# Nanobody mutations at the helical surface of an HPt domain

The site poses a mixed chemical problem: aromatic and aliphatic side chains that favor burial lie beside carboxylates and backbone groups that need polar partners. The target is an HPt domain-containing protein from Oceanospirillales, and the binder is a 117-residue nanobody.

Target sequence: MLNMEMLRDFFGDEGEIREVLAQFVETTDSDIQQLEQAIEERDIGQIAELAHRIKGASQVIGAADLVRAVGELEADARTHDDHCFDELYAALAETYRHVSEEIQSL

Starting nanobody: EVQLVESGGGLVQPGGSLRLSCVGSGRSLFLHYTGWYRQAPGQEPEFLARISKSGSTRYADSVKGRFTISRDLAKSTVYLQMDYLKPEDTAVYYCNALDISRMVLAWGQGTQVTVSS

Structure prediction before any mutation:
């Protein structure tokens, strides 16, 4: 879910809000694709790095549900325990789909 | 990546003025949105003002007419001029810088402003 109050407070102008959301989708679509591939390759270091980038981008637009979902994946990638990448990625991807659809409906 | 340092805070009497500075290093602020927030103890951060990469400004209603954001890109500095200060303006003031093209947000460490008799 987008934080429209934060976006309006900081950006104000609908054109500027549209610009930042478009950049978010472009950047995050790419990072999500790379993350899926990193999970297939079991590249734990790249999983952590990509999750961190997606988390930062989600924070910029105030997408709290995304921050939580990708933060769980990042934290999991940084542990020494058995990893739950498939489950955590599925939750992240579902959350991102909802946020992306919300952005498109604007 | 840009590093931000705030300065100019301090103790001021009600009705007084302060000018905060936010100096950026590492990257030019030319393509950044930059802004000011404040946070009183136990409160959520409050948006105050921002200046867009094109130079347009926006203010929260609570400070409009009293606060002015500006920048000097050659000095990599963003300013917040605060006039007619009130006790409720007491807080830690933070600047930030957002590079939309990289989706990177940086924050300063904050400067204390105290408005008291």
């Amino acid at each position: 879910m987008l934080n429209m109050e934060m976006l309006r407070d900081f950006f104000g102008d609908e054109g500027e809000i549209r610009e930042v959301l478009a950049q978010f989708v472009e950047t995050t679509d790419s990072d999500i694709q790379q993350l899926e591939q990193a999970i297939e390759e079991r590249d734990i270091g790249q999983i952590a790095e990509l999750a961190h980038r997606i988390k930062g981008a989600s924070q910029v637009i105030g997408a709290a549900d995304l921050v939580r979902a990708v933060g769980e994946l990042e934290a999991d990638a940084r542990t020494h325990d058995d990893h739950c990448f498939d489950e955590l990625y599925a939750a992240l991807a579902e959350t991102y789909r909802h946020v992306s659809e919300e952005i498109q409906s604007l | 990546e840009v590093q931000l340092v705030e300065s100019g805070g301090g103790l001021v009497q009600p009705g007084g003025s302060l000018r905060l500075s936010c100096v950026g290093s590492g990257r030019s602020l030319f393509l950044h949105y930059t802004g000011w927030y404040r946070q009183a103890p136990g409160q959520e951060p409050e948006f105050l003002a921002r200046i867009s990469k094109s130079g347009s400004t926006r203010y929260a209603d609570s400070v409009k007419g009293r606060f002015t954001i500006s920048r000097d890109l050659a000095k990599s500095t963003v300013y917040l001029q605060m006039d007619y200060l009130k006790p409720e303006d007491t807080a830690v003031y933070y600047c930030n810088a957002l590079d939309i093209s990289r989706m990177v947000l940086a924050w300063g460490q904050g400067t204390q402003v105290t408005v008291s008799s």

All structures and binding effects here are computed, from a prediction model's assessment of the interface, and none is measured. Numbering is sequential along each chain, with no antibody scheme applied.

Mutations always refer to the nanobody. Each step is compared with the baseline, the best design so far.

## Step 1: Tyr33→Asn, Leu98→Phe, Leu105→Ser

Predicted affinity is much lower with these mutations, and no reliable pose emerges. In the baseline, CDR1's Tyr33 lies against target Phe10 and Phe11 and hydrogen-bonds to Glu16. In CDR3, Leu98 meets target Phe11 and Val60, and Leu105 grazes Val60. Asparagine lacks tyrosine's ring and reach, while phenylalanine may crowd its neighbors.

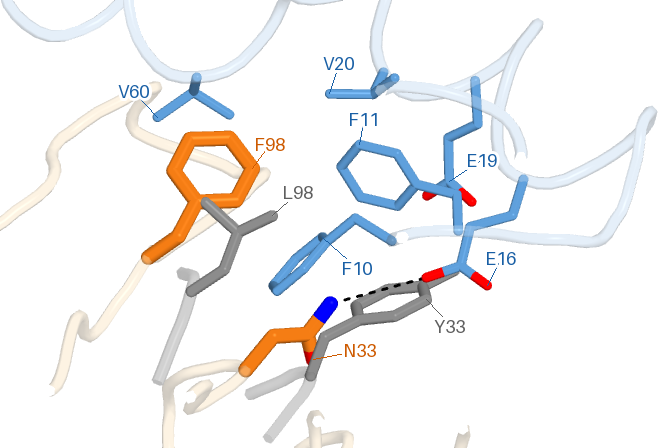
Leu98→Phe and Tyr33→Asn near target Phe10, Phe11, Glu16 and Val60, with old side chains gray, new ones orange and target residues blue. In every panel, a dashed line is a polar contact in that particular model; the text goes by what most predictions agree on, which may be fewer bonds.

## Step 2: Arg58→Asn, Leu98→Ile, Met103→Asn

This set comes out far behind in the prediction, with the placement uncertain. CDR2's Arg58 normally hydrogen-bonds to the backbone of target Arg8 and Asp9 and rests against Gly12. CDR3's Met103 covers target Val20, Gln23, Phe24, Ala57 and Val60. Short, polar asparagine seems poorly suited to either job, and the effect of branching at 98 cannot be separated.

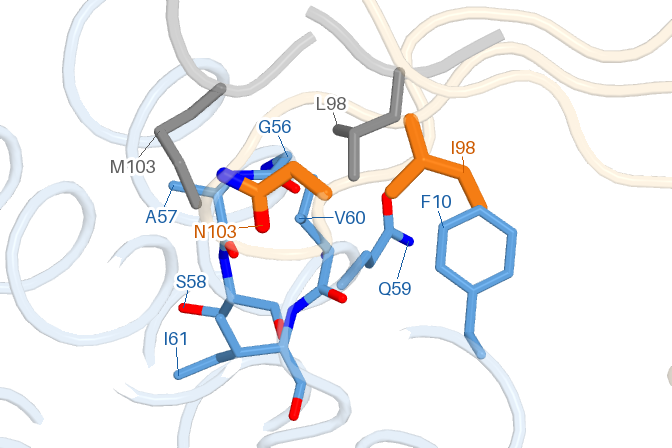
Met103→Asn and Leu98→Ile, laid onto the baseline pose, near target Phe10, Ala57 and Val60.

## Step 3: Arg58→Lys, Ile100→Val, Ser101→Thr

The predicted effect is negative. Lys58 forms a salt bridge with target Asp9 but loses arginine's backbone hydrogen bonds, suggesting that charge alone is insufficient. In CDR3, the smaller Val100 keeps target Val20 and gives up packing on Gln23, while Thr101 gains a backbone hydrogen bond to Gln23.

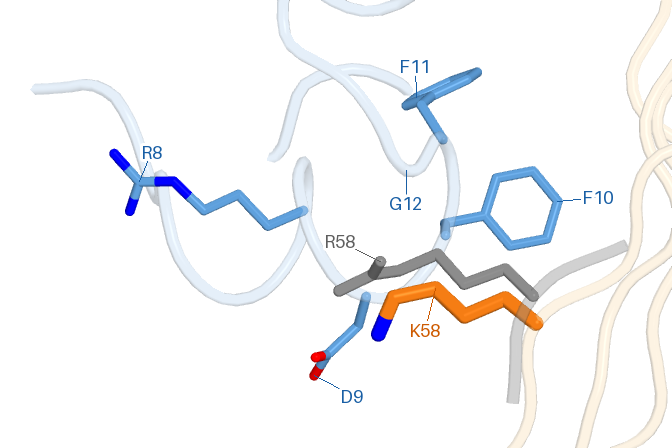
Arg58→Lys beside target Arg8, Asp9 and Gly12.

## Step 4: Ile100→Asn, Met103→Phe

Together these lower predicted affinity sharply and leave no dependable pose. Asn100 puts an amide where isoleucine met target Val20 and Gln23. Phe103 stays hydrophobic, but a rigid ring may not follow the surface between the target's helices as flexible methionine does.

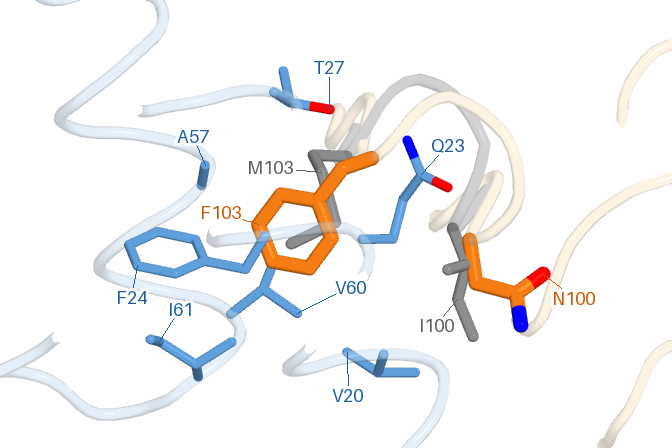
Met103→Phe and Ile100→Asn near target Val20, Gln23, Phe24 and Val60.

## Step 5: Arg50→Lys, Ser52→Gly, Ser56→Gly

These CDR2 mutations come out behind in the prediction. Arg50 hydrogen-bonds to the backbone of target Phe10 and Phe11 and forms a salt bridge with Glu16. Lys50 only packs against those phenylalanines, and framework Phe47 loses target Asp9 and Phe10. Neither serine had a steady contact, so the missing guanidinium is a plausible cause, though glycines could also loosen the loop.

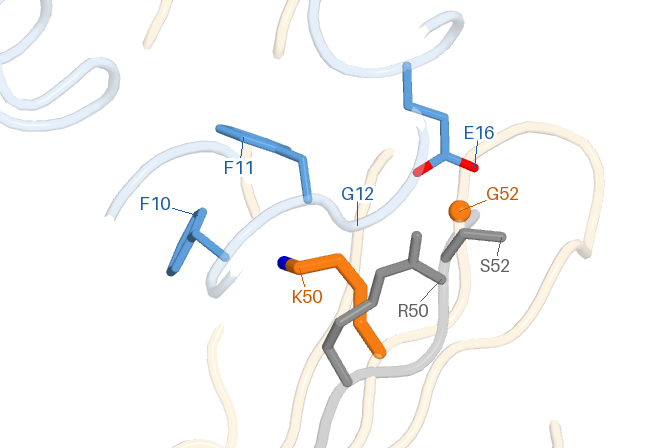
Arg50→Lys and Ser52→Gly near target Phe10, Phe11 and Glu16.

## Step 6: Arg58→Pro, Asn96→Thr

The predicted effect is strongly negative. Pro58 packs against target Phe10 but cannot donate the hydrogen bonds that held the backbone of Arg8 and Asp9. CDR3's Thr96 loses asparagine's faint touch on Phe10. Framework Tyr37 also loses Phe10, and Phe47 loses Asp9, so the disturbance appears to spread.

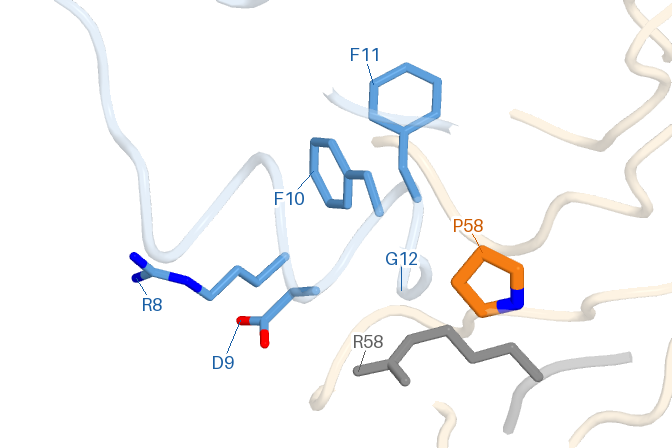
Arg58→Pro beside target Arg8, Asp9 and Phe10.

## Step 7: Gly35→Met, Leu98→Phe, Ile100→Leu

Predicted affinity falls far below the baseline, and the model cannot settle on a pose. CDR1's Gly35 just brushes target Phe10, so methionine adds bulk near that ring. Phe98 adds more nearby, and Leu100 reshapes the contact with target Val20. Crowding is one possible explanation.

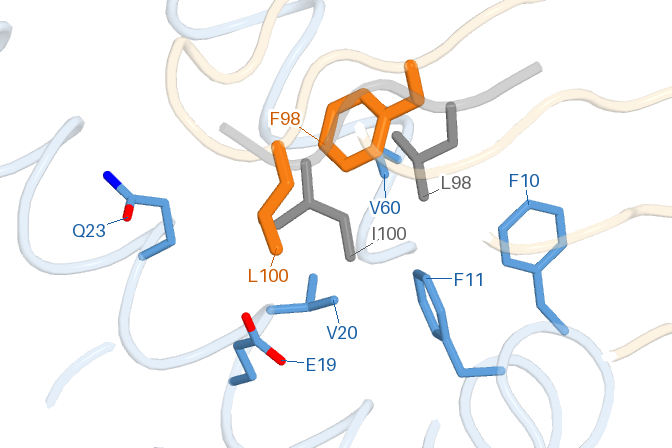
Ile100→Leu and Leu98→Phe near target Phe11, Val20, Gln23 and Val60.

## Step 8: Tyr33→Thr, Arg50→Asn, Met103→Asp

The variant lands far behind in the prediction, without a trustworthy pose. Both residues that bonded to target Glu16 become shorter. Aspartate also brings a charge to methionine's largely nonpolar patch, where shedding water would probably be costly.

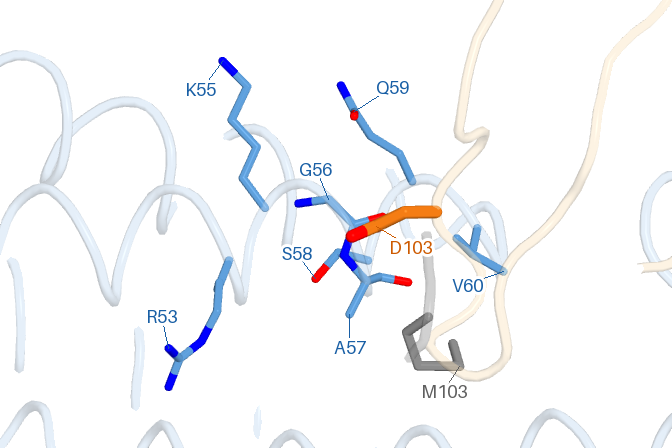
Met103→Asp, laid onto the baseline pose, near target Gly56, Ala57 and Val60.

## Step 9: Arg50→Thr, Lys53→Arg

Predicted affinity is lower for this pair. Thr50 still packs on target Phe10 and hydrogen-bonds to its backbone, but the bond to Phe11 and the salt bridge with Glu16 are gone, probably for lack of reach and charge. CDR2's Arg53 makes no steady contact where lysine had skimmed target Glu19.

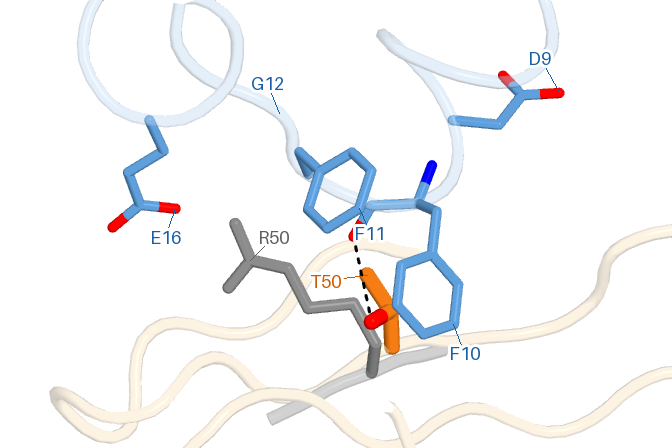
Arg50→Thr beside target Phe10, Phe11 and Glu16.

## Step 10: Ser52→Asp, Arg58→Asn, Ile100→Ser

The predicted effect is large and negative, and the pose is unresolved. The mutations remove Arg58's long hydrogen-bond donor and shrink the nonpolar surface facing target Val20. Asp52 may also be repelled by nearby target Glu16.

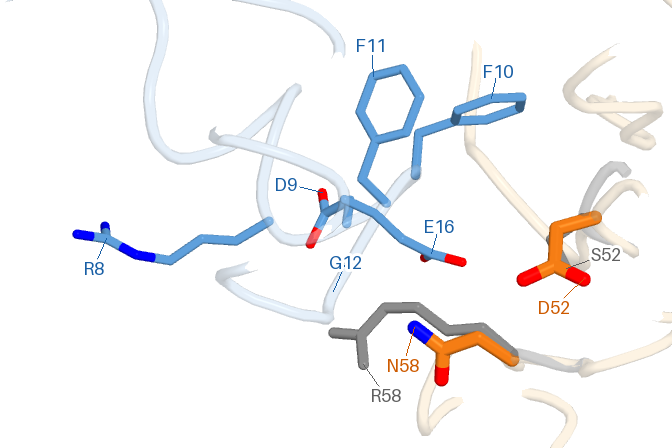
Arg58→Asn and Ser52→Asp, laid onto the baseline pose, near target Arg8, Asp9 and Glu16.

## Step 11: Ser54→Gly, Leu105→Ile

This pair comes out ahead in the prediction and becomes the baseline. Where leucine only grazed target Val60, Ile105 packs against both Gln59 and Val60, perhaps because its branch sits closer to the main chain. Leu98 gains target Phe10, while Met103 loses Val20. CDR2 position 54 has no steady contact before or after, but an indirect contribution from glycine remains possible.

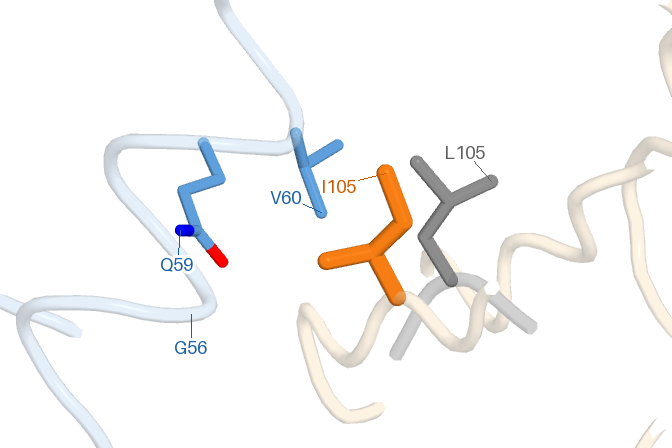
Leu105→Ile beside target Gln59 and Val60.

## Step 12: Tyr33→Ile, Met103→Phe

Predicted affinity drops steeply, and no convincing pose is found. Isoleucine keeps hydrophobicity but removes the flat ring that met target Phe10 and Phe11. In this baseline, Met103 fits among target Gln23, Phe24, Thr27, Ala57 and Val60, with a backbone hydrogen bond to Ala57. As in step 4, phenylalanine may fit poorly there, though it is never tested alone.

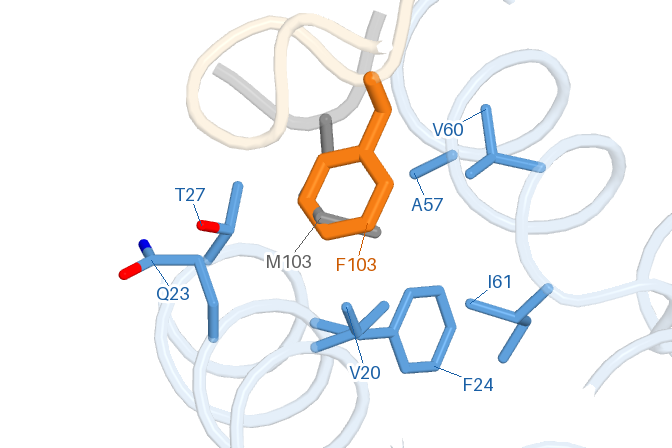
Met103→Phe near target Phe24, Thr27, Ala57 and Val60.

## Step 13: Tyr33→Lys, Arg50→Leu, Asn96→Arg

The prediction puts this set far behind and gives no secure placement. Leu50 cannot reproduce arginine's hydrogen bonds or salt bridge. Lys33 and Arg96 bring charges toward the target's Phe10 ring, where they may be hard to bury.

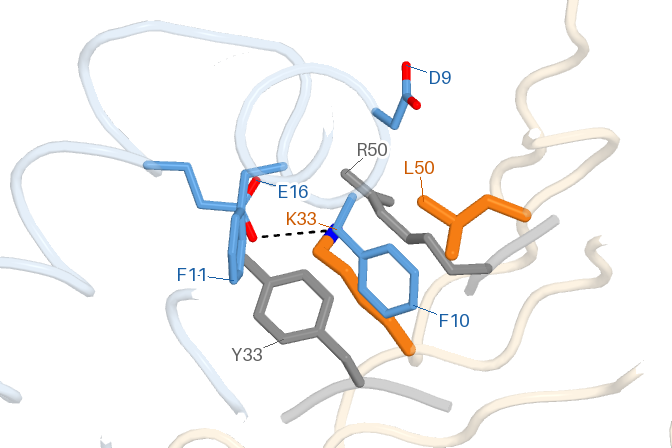
Tyr33→Lys and Arg50→Leu near target Phe10, Phe11 and Glu16.

## Step 14: Leu29→Ile, Ile100→Thr

Predicted affinity is essentially unchanged, so the baseline stays. CDR1 position 29 has no steady contact in either form. Thr100 keeps target Val20 while losing isoleucine's packing on Phe11 and Gln23. The position appears to tolerate a smaller, partly polar branched residue.

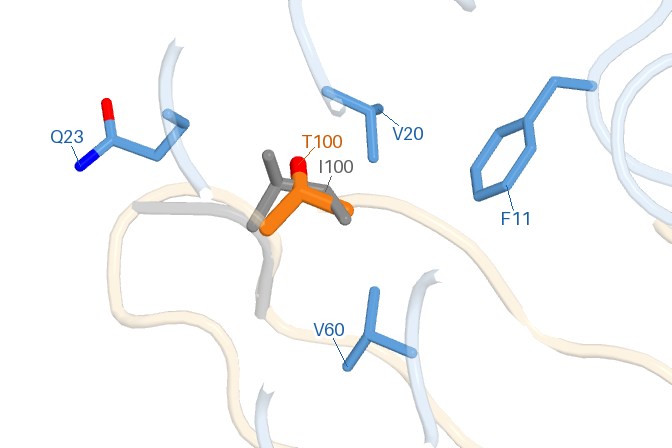
Ile100→Thr near target Phe11, Val20 and Gln23.

## Step 15: Gly35→Arg, Arg50→His, Arg58→Asn

Here the predicted effect is negative. Arg35 packs on target Phe10, but Tyr33 and Tyr37 lose that ring. His50 keeps the backbone bond to Phe10 without those to Phe11 and Glu16, and Asn58 only brushes Asp9. New links, from Ser52 to target Glu16 and Lys53 to Glu19, apparently fail to compensate.

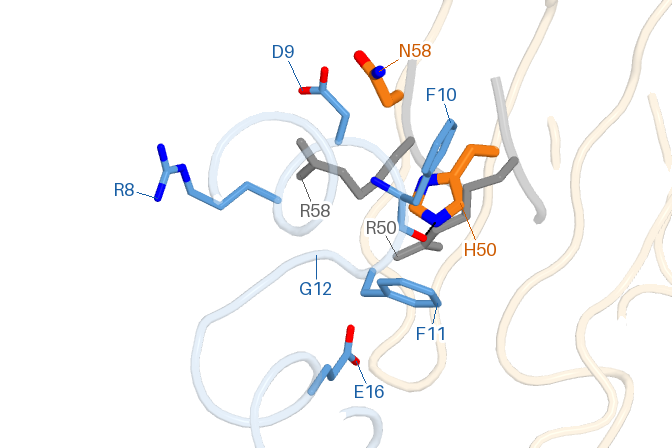
Arg50→His and Arg58→Asn near target Asp9, Phe10, Phe11 and Glu16.

## Step 16: Gly35→Ser, Arg58→Lys

Predicted affinity is far lower. Lys58 forms a salt bridge with target Asp9 and bonds to its backbone, but loses Arg8 and Gly12. Ser35 makes no steady contact, and framework Tyr37 and Phe47 both lose target Phe10. Even a small side chain at 35 may disturb that ring's seating, although the larger Arg35 was part of a milder loss, so size alone is no explanation.

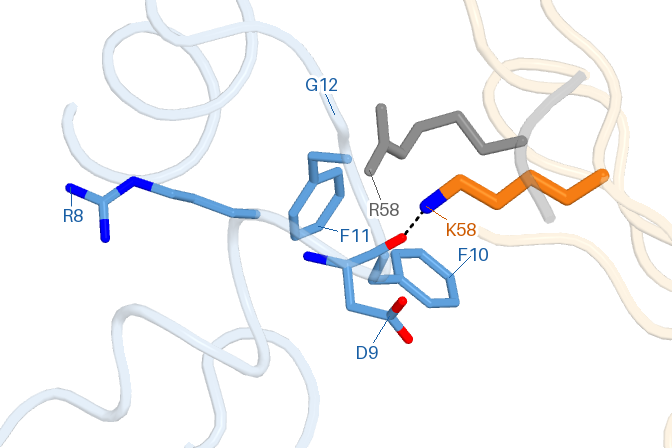
Arg58→Lys beside target Arg8, Asp9 and Gly12.

## Step 17: His32→Ser, Leu98→Val, Ile100→Thr

Predicted affinity is higher, and all three mutations carry forward. Val98 keeps target Phe10 and Val60 but gives up Phe11. Thr100 keeps Phe11 and Val20 and releases Gln23. CDR1 position 32 has no steady contact either way. Since Thr100 was part of a neutral pair in step 14, the gain may involve Val98, Ser32 or the combination. Smaller residues might seat more easily, but the contacts do not establish this.

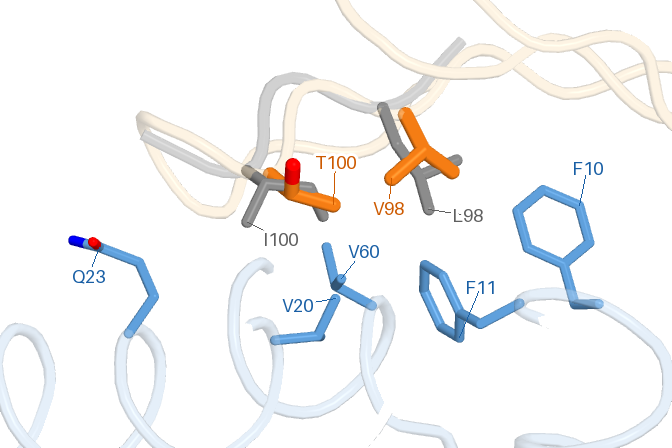
Ile100→Thr and Leu98→Val near target Phe10, Phe11, Val20 and Val60.

## Step 18: Phe30→Arg, Lys53→Pro, Val104→Thr

The predicted effect is positive, and this variant becomes the baseline. Positions 30 in CDR1 and 53 in CDR2 have no steady contact before or after, and CDR3's Thr104 skims target Val60 as valine did. Asn96 now packs on target Phe10. The contacts explain little, though proline could stiffen CDR2.

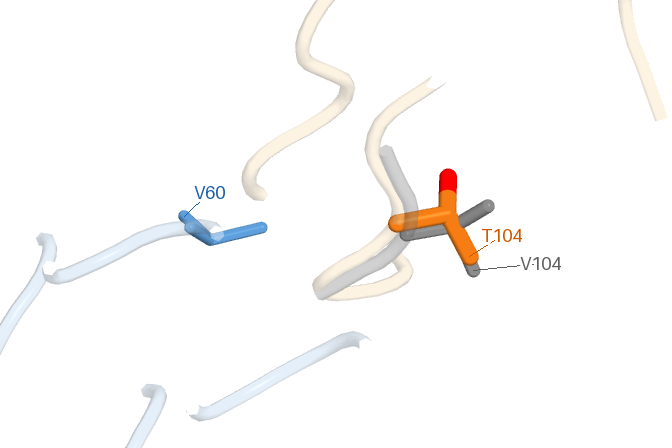
Val104→Thr beside target Val60.

## The resulting design

The best design combines the mutations of steps 11, 17 and 18. Its predicted affinity is much higher than the starting nanobody's, and its interface is modelled with confidence.

Final nanobody: EVQLVESGGGLVQPGGSLRLSCVGSGRSLRLSYTGWYRQAPGQEPEFLARISPGGSTRYADSVKGRFTISRDLAKSTVYLQMDYLKPEDTAVYYCNAVDTSRMTIAWGQGTQVTVSS

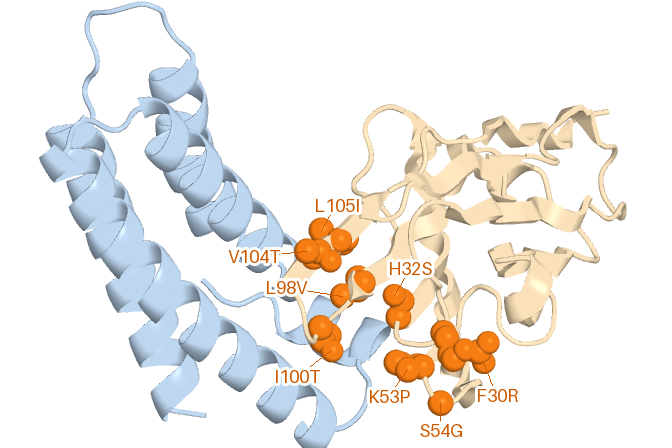
The whole final complex, with the target pale blue, the nanobody pale orange and side chains that differ from the start as orange spheres.

## What this target wants

The predictions favor surrounding target Phe10 with aromatic residues: Tyr33, which also hydrogen-bonds to Glu16, and framework Tyr37 and Phe47. They favor arginine at 50, for the backbone of target Phe10 and Phe11 and the charge of Glu16, and at 58, for the backbone of Arg8 and Asp9. No variant with lysine at either position matches its baseline.

In CDR3, they favor flexible, nonpolar Met103 against target Phe24, Ala57 and Val60, with compact branched residues around it: Val98 at Phe10 and Val60, Thr100 at Phe11 and Val20, and Ile105 at Val60.

They disfavor variants that replace Tyr33 or either arginine, add a side chain at Gly35, put a ring at 98 or 103, or make 103 polar. Every step combines mutations, so these preferences are inferred from recurring patterns.